Mutating a minibinder against ribonuclease VapC

The binder covered a patch of ribonuclease VapC from Actinomycetes formed by helices and their neighbouring loops and strands, where leucines and exposed backbone lay among charged side chains. All structures and outcomes here came from computation, and none was measured in an experiment.

Target sequence: MIVLDASALVDVVADRPAKDAVLAQMEGEHIIAPGHQLAEVSSAVIRLLRADELSAVQARRALADAAALVQEVVPTDHDQLRRAFELRDSIRVLDGLYVALAERHRCRLVTTDGRLARAKPPCDVTFVEVP

Starting binder, 85 residues: SSSLKERLRRAKQEVAQGDISLFRELMANAGDNQELYDRILAEVQEEAARSVNEAKERGDKELAEEKRKQASRLIASALKLRPRQ

Backbone model:
């Protein structure tokens, strides 16, 4: 089981350099995410479209692929919100919800976001880097 | 065509048994044909989702977990093979 950060899912579906390395982390895993993951993916894909890094066709396909990769959405509860609030000094609340989910399920959080990795969240982090 | 339809039927049957080999072959043989690739992917994703839901409806947590892991192998393999634009 892994928690998949939106950054990692974007890198897969938008053909970013980390794609194959993230896919290697996902293969054979039960993949879970908080409810806002696809909203974050949509926002990131639209930013890539506006930057001319994706065409409109590529952006639509990326969103369809992201929706297909989301296997289990875990509803956010009060304990997860409280935990994200406790982490707010170093971790953005939306990122803290990924951390809280990984803590609860005692599984690793897979991310390509260097800012989140550098924040040293209190869970097992797999930071996928591109050389 | 009827040949593709028969191979898709067999690929879905094999995926239900935990074997993704024929699906990988069909995806690879789509070549640069993005539309054909998308059709094949959608068919097998639907079967993977059905397998998970069937296990959940039976209350078989271990089988549902196994089917989720199989689905992630399937989708990861598919996205590695997707024709580049």
């Amino acid at each position: 089981m892994i928690v998949l950060d939106a950054s990692a899912l974007v890198d897969v579906v938008a053909d970013r350099p980390a794609k194959d390395a993230v896919l290697a982390q996902m293969e054979g895993e039960h993949i879970i995410a908080p409810g806002h993951q696809l909203a974050e993916v949509s926002s990131a894909v639209i930013r890539l479209l506006r930057a001319d890094e994706l065409s409109a066709v590529q952006a639509r396909r990326a969103l369809a692929d992201a929706a297909a990769l989301v296997q289990e959405v875990v509803p956010t509860d009060h304990d997860q919100l409280r935990r994200a609030f406790e982490l707010r000094d170093s971790i953005r609340v939306l990122d803290g919800l990924y951390v809280a989910l990984a803590e609860r399920h005692r599984c690793r959080l897979v991310t390509t976001d260097g800012r989140l990795a550098r924040a040293k969240p209190p869970c097992d982090v797999t930071f996928v880097e591109v050389p | 065509s009827s040949s593709l339809k028969e191979r898709l039927r067999r690929a879905k049957q094999e995926v239900a048994q935990g074997d993704i080999s024929l699906f990988r072959e069909l995806m690879a043989n789509a070549g640069d044909n993005q539309e054909l690739y998308d059709r094949i992917l959608a068919e097998v994703q639907e079967e993977a989702a059905r397998s998970v839901n069937e296990a959940k409806e039976r209350g078989d947590k271990e089988l549902a977990e196994e089917k989720r892991k199989q689905a992630s192998r399937l989708i990861a393999s598919a996205l590695k093979l997707r024709p580049r634009q």

The binder laid its fourth helix across this patch, from target H30 to target K19, while its third helix and C-terminal tail reached target R61. Each mutant was made from, and compared with, the best design so far, called the parent sequence.

1. The first mutation was E to P at position 65, in the fourth helix, where the glutamate had leaned on target H30 and hydrogen-bonded to it. Predicted affinity fell, and the parent sequence was kept. The mutant could not be placed reliably on the target, so its contacts were uncertain. Proline probably cost the hydrogen bond and may have strained the helix.

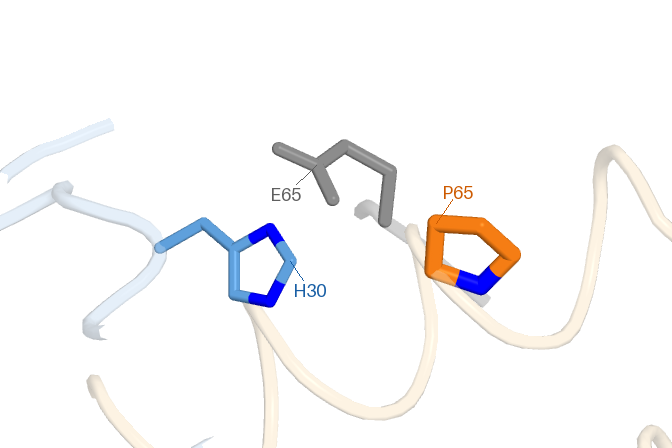
E to P at position 65 beside target H30, with the old side chain gray, the new one orange and the target residue blue. These views use one predicted model apiece and draw its polar contacts as dashes; only those that persist from model to model count as bonds in the text.

2. K to R at position 80 replaced a fourth-helix lysine that rested on target L23 and formed a salt bridge with target E27. The mutation was predicted to boost binding greatly and entered the parent sequence. Arginine kept the same partners, so its broad, flat guanidinium group may simply have paired better with the carboxylate while its stem covered the leucine.

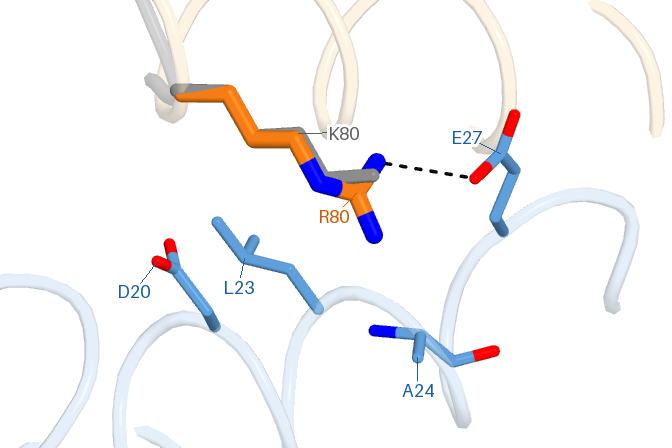
K to R at position 80, with target D20, L23, A24 and E27.

3. S to I at position 72 changed a fourth-helix serine that hydrogen-bonded to the backbone of target M26, G28 and E29 and touched target I31. Predicted affinity fell, so serine stayed. Isoleucine lay against target M26, E27, I31 and L69, but this nonpolar contact apparently did not repay the lost hydrogen bonds.

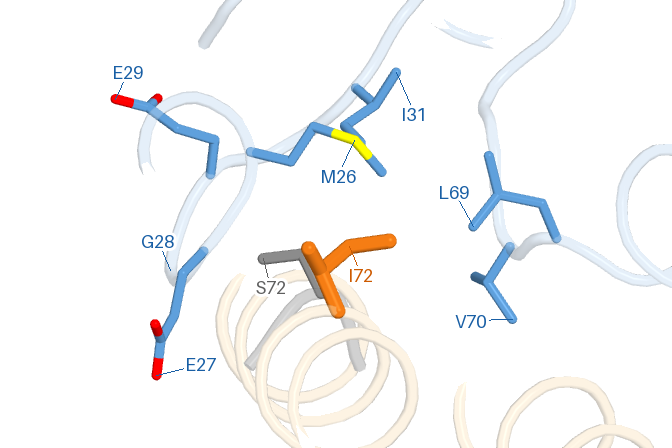
S to I at position 72, with target M26 through E29, I31 and L69.

4. E to N at position 65 again replaced the glutamate bonded to target H30. This was predicted to diminish binding sharply and was not kept. Asparagine only grazed the histidine, although binder K69 gained contact with target E29. Taken with the proline result, this suggested that glutamate's reach, and perhaps its charge, mattered here.

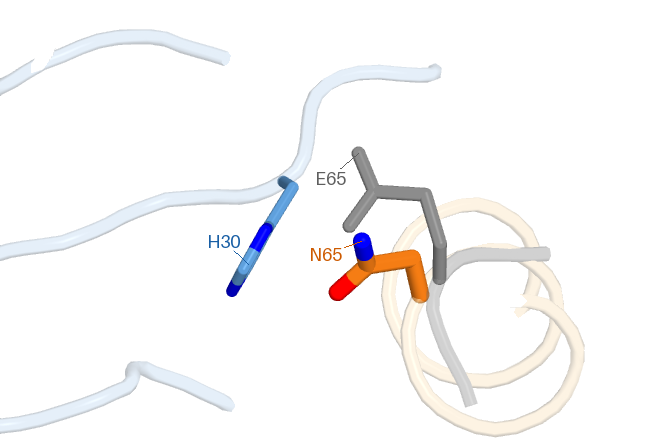
E to N at position 65, beside target H30.

5. This mutant combined R to Q at position 73 with R to N at position 80. In the fourth helix, binder R73 had lain over target E27 and G28, while binder R80 engaged target L23 and E27. Predicted affinity fell steeply, and both arginines stayed. The glutamine found no lasting partner, and the asparagine merely brushed target D20 and L23. The binder shifted, losing its hydrogen bond to target H30 and gaining others to the backbone of target A67 and V70. The missing salt bridge was a plausible cause, but this mutant could not separate the two mutations.

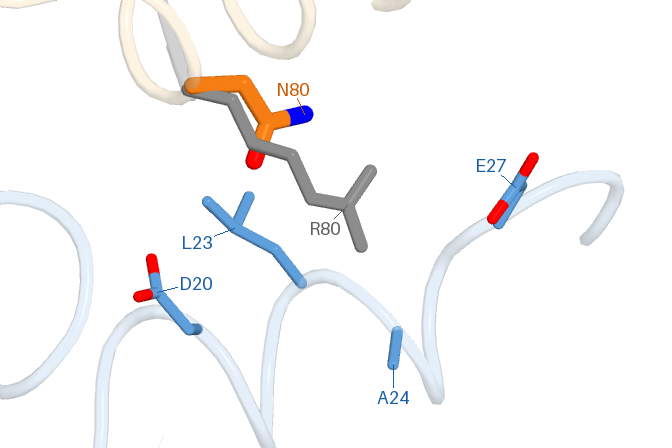
R to N at position 80, with target D20, L23, A24 and E27.

6. I to Q at position 75 put an amide where a fourth-helix isoleucine had met target L69 and V70. It was predicted to diminish binding and was dropped. Glutamine hydrogen-bonded to target D65 and touched target A68 and L69, but the binder moved and lost its bond to target H30. A polar group probably suited this hydrophobic spot poorly.

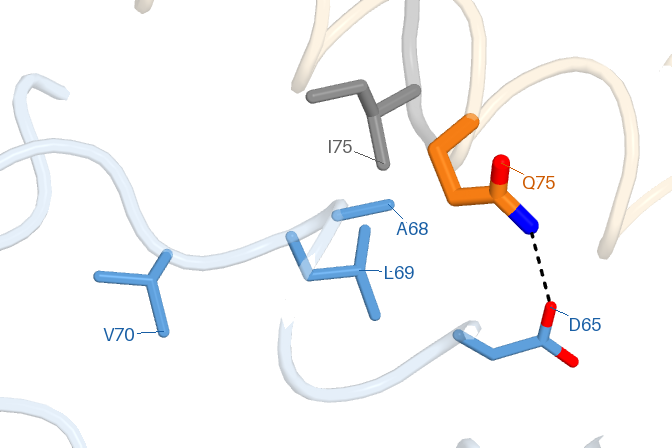
I to Q at position 75, with target D65, A68, L69 and V70.

7. Q to I at position 45 altered a third-helix glutamine that sat against target A68. A large fall in predicted affinity left the parent sequence unchanged. Isoleucine still touched the alanine, but binder R68 lost its salt bridge to target E72, and binder A71 left target V70. The branched side chain may have changed how the helices sat on the target.

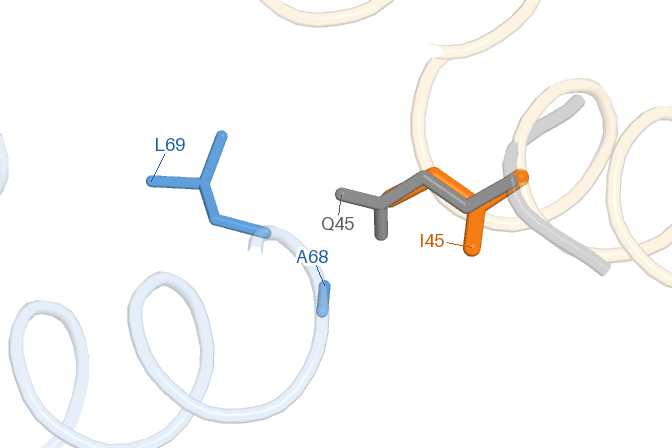
Q to I at position 45, with target A68 and L69.

8. R to V at position 80 replaced the arginine spanning target L23 and E27, this time alone. Predicted affinity fell sharply, and arginine was retained. Valine scarcely reached the leucine and made no salt bridge, and the binder shifted much as in mutant 5. The position appeared to need a long, positive side chain.

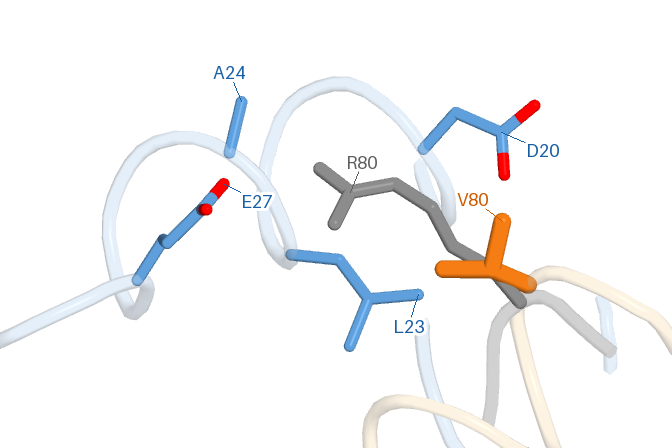
R to V at position 80, with target D20, L23, A24 and E27.

9. S to N at position 72 came with R to Y at position 82. The serine had bonded to the backbone of target M26, G28 and E29; the tail arginine had paired with target D65 while lying against the like-charged target R61. Together they were predicted to diminish binding greatly, and neither was kept. Asparagine bonded to the backbone of target E29 and V70, and tyrosine to target R61 and, through its own backbone, target K19. The salt bridge and the bond to target H30 disappeared. Relieving a repulsion apparently did not offset these losses, though either mutation could have been responsible.

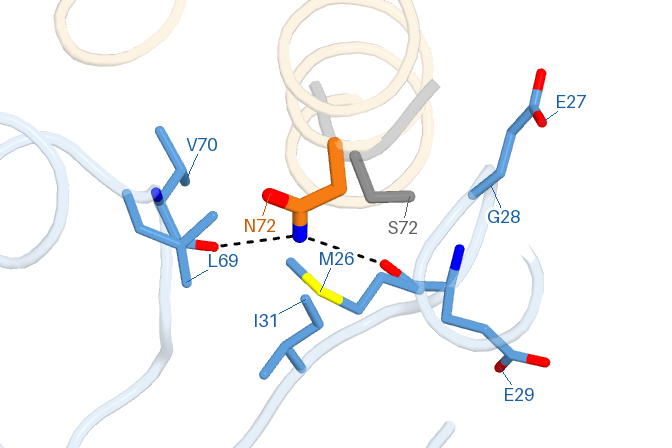
S to N at position 72, with target M26 through E29, I31 and V70.

10. I to M at position 75 exchanged the isoleucine on target L69 and V70 for another nonpolar residue. Predicted affinity rose, and this mutant became the parent sequence. Methionine touched only target L69, so the contacts alone did not explain the gain. A side chain with no branch next to the backbone may have fitted the helix and this surface more comfortably.

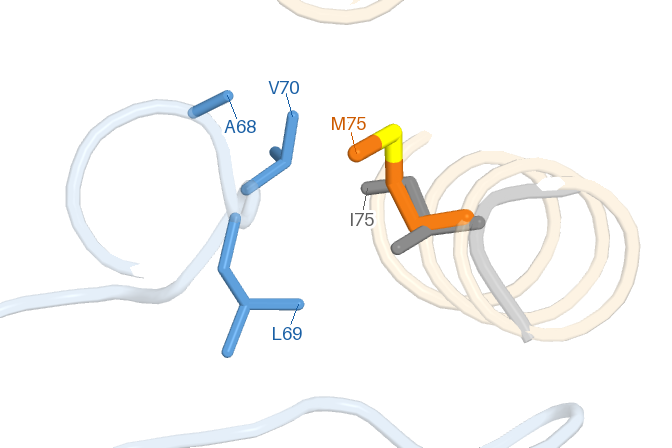
I to M at position 75, with target A68, L69 and V70.

11. L to I at position 79 was paired with Q to E at position 85. The fourth-helix leucine had touched target L23 and D65, with its backbone bonded to target K19, and the terminal glutamine had hydrogen-bonded to target Q58. The pair was predicted to diminish binding and was set aside. Isoleucine kept the leucine's contacts and added target L69, while glutamate traded target Q58 for a salt bridge with target R61. These contacts offered no clear reason for the decline.

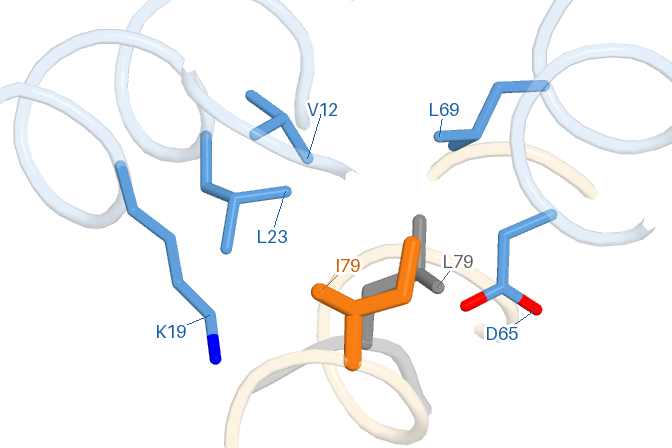
L to I at position 79, with target K19, L23, D65 and L69.

12. L to F at position 41 accompanied M to L at position 75. Binder L41, in the third helix, had only skimmed target D65, and the methionine had rested on target L69. Predicted affinity held about level, and the parent sequence stood. Both new residues repeated those contacts, though binder Q34 left target R61. The swaps seemed tolerated, unless their effects cancelled.

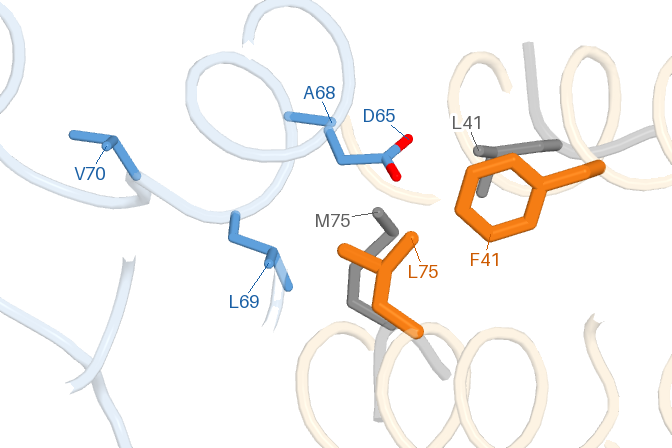
M to L at position 75 and L to F at position 41, with target D65, A68, L69 and V70.

13. R to L at position 24 removed a second-helix charge that had no regular partner on the target. Predicted binding was essentially unchanged, and the mutation was not adopted. Leucine found no partner either, as expected of a position outside the interface.

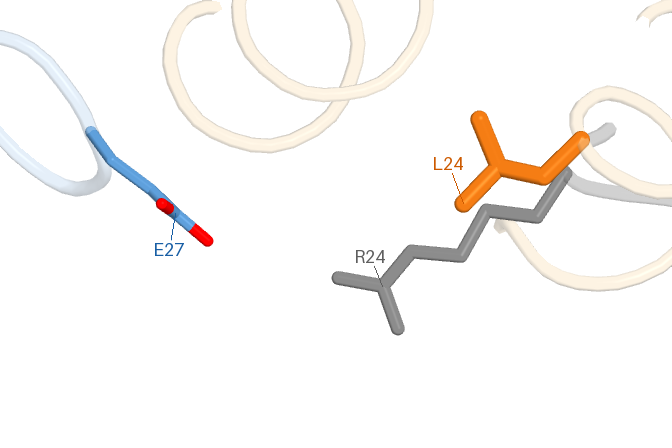
R to L at position 24, with target E27.

14. Q to W at position 34 enlarged a third-helix residue that touched target R61. Predicted affinity hardly moved, so glutamine remained. Tryptophan lay on the same arginine, while binder R82 moved away from it and gained bonds to target D15 and the backbone of target V13. This edge of the interface seemed to accept several arrangements.

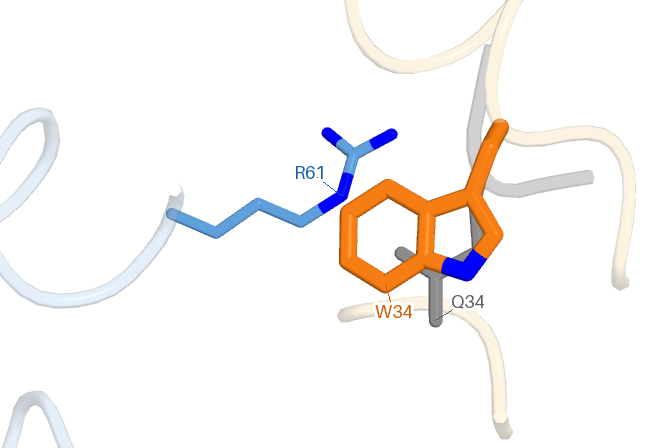
Q to W at position 34, beside target R61.

15. L to F at position 41 returned alongside R to Y at position 68. The leucine had brushed target D65, and the fourth-helix arginine had lain on target H30 and formed a salt bridge with target E72. The combination was predicted to boost binding, and both mutations joined the parent sequence. Phenylalanine still made little contact. Tyrosine gave up the salt bridge but settled against target H30 and Q71, with a backbone hydrogen bond to the latter. Its ring was a plausible source of the gain, although neither mutation was tested alone.

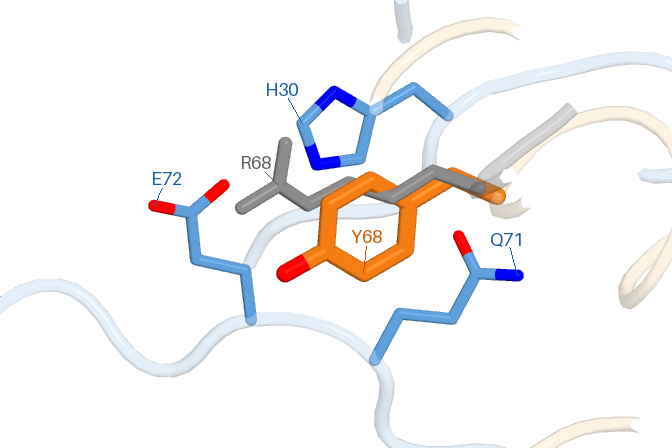
R to Y at position 68, with target H30, Q71 and E72.

16. S to D at position 51 changed a third-helix serine with no persistent target contact. Predicted affinity fell, and serine was kept. Aspartate also lacked a partner, so contacts did not account for the result. Its charge or its poor fit within helices may have unsettled the binder itself.

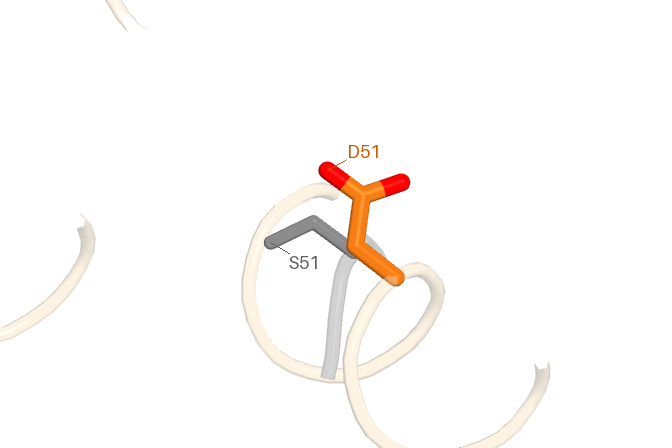
S to D at position 51, with no target residue near enough to draw.

17. M to L at position 75, now alone, replaced the methionine on target L69. Predicted binding stayed about the same, and methionine remained. Leucine made the same contact. Like methionine, it is nonpolar and lacks isoleucine's branch beside the backbone, which may explain why the two were interchangeable.

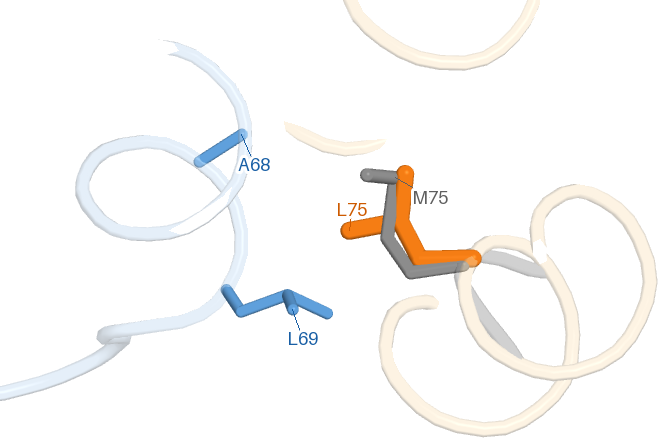
M to L at position 75, with target A68 and L69.

18. R to S at position 73 shortened the side chain lying over target E27 and G28. There was no appreciable change in predicted affinity, and the parent sequence stood. The new serine hydrogen-bonded to the backbone of target G28, while binder S72 exchanged its bonds to target M26 and G28 for one to target Q71. The new bonds may have compensated for the old. With mutant 8, this pointed to position 80 as the likelier source of the loss in mutant 5.

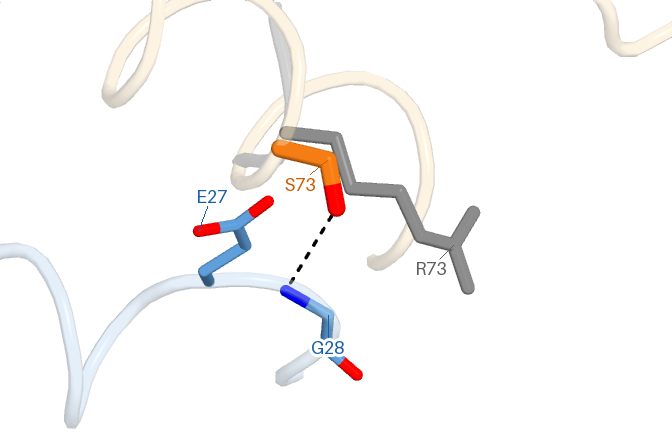
R to S at position 73, with target E27 and G28.

The best design overall was mutant 15, with predicted affinity far above that of the start. It carried L to F at position 41, R to Y at position 68, I to M at position 75 and K to R at position 80, and its interface was modelled with confidence.

Final sequence: SSSLKERLRRAKQEVAQGDISLFRELMANAGDNQELYDRIFAEVQEEAARSVNEAKERGDKELAEEKYKQASRLMASALRLRPRQ

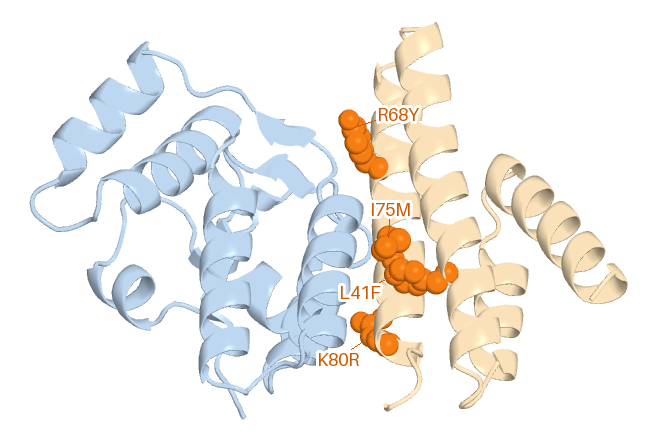
The final complex, with the target pale blue, the binder pale orange and side chains that differ from the start as orange spheres.

Against this target, the predictions favored an interface carried by the binder's fourth helix. They preferred arginine at position 80, spanning target L23 and E27, and methionine or leucine at position 75, against target L69. They also favored a small serine at position 72 for hydrogen bonds to the target's backbone, glutamate at position 65 to reach target H30, and tyrosine at position 68, at least alongside phenylalanine at position 41. In the third helix, glutamine at position 45 was worth keeping against target A68, whereas positions 24, 34 and 73 each tolerated a very different residue. The predictions argued against short, uncharged residues at positions 65 and 80, glutamine at 75, isoleucine at 45 or 72, and aspartate at 51, even though that position lay away from the target.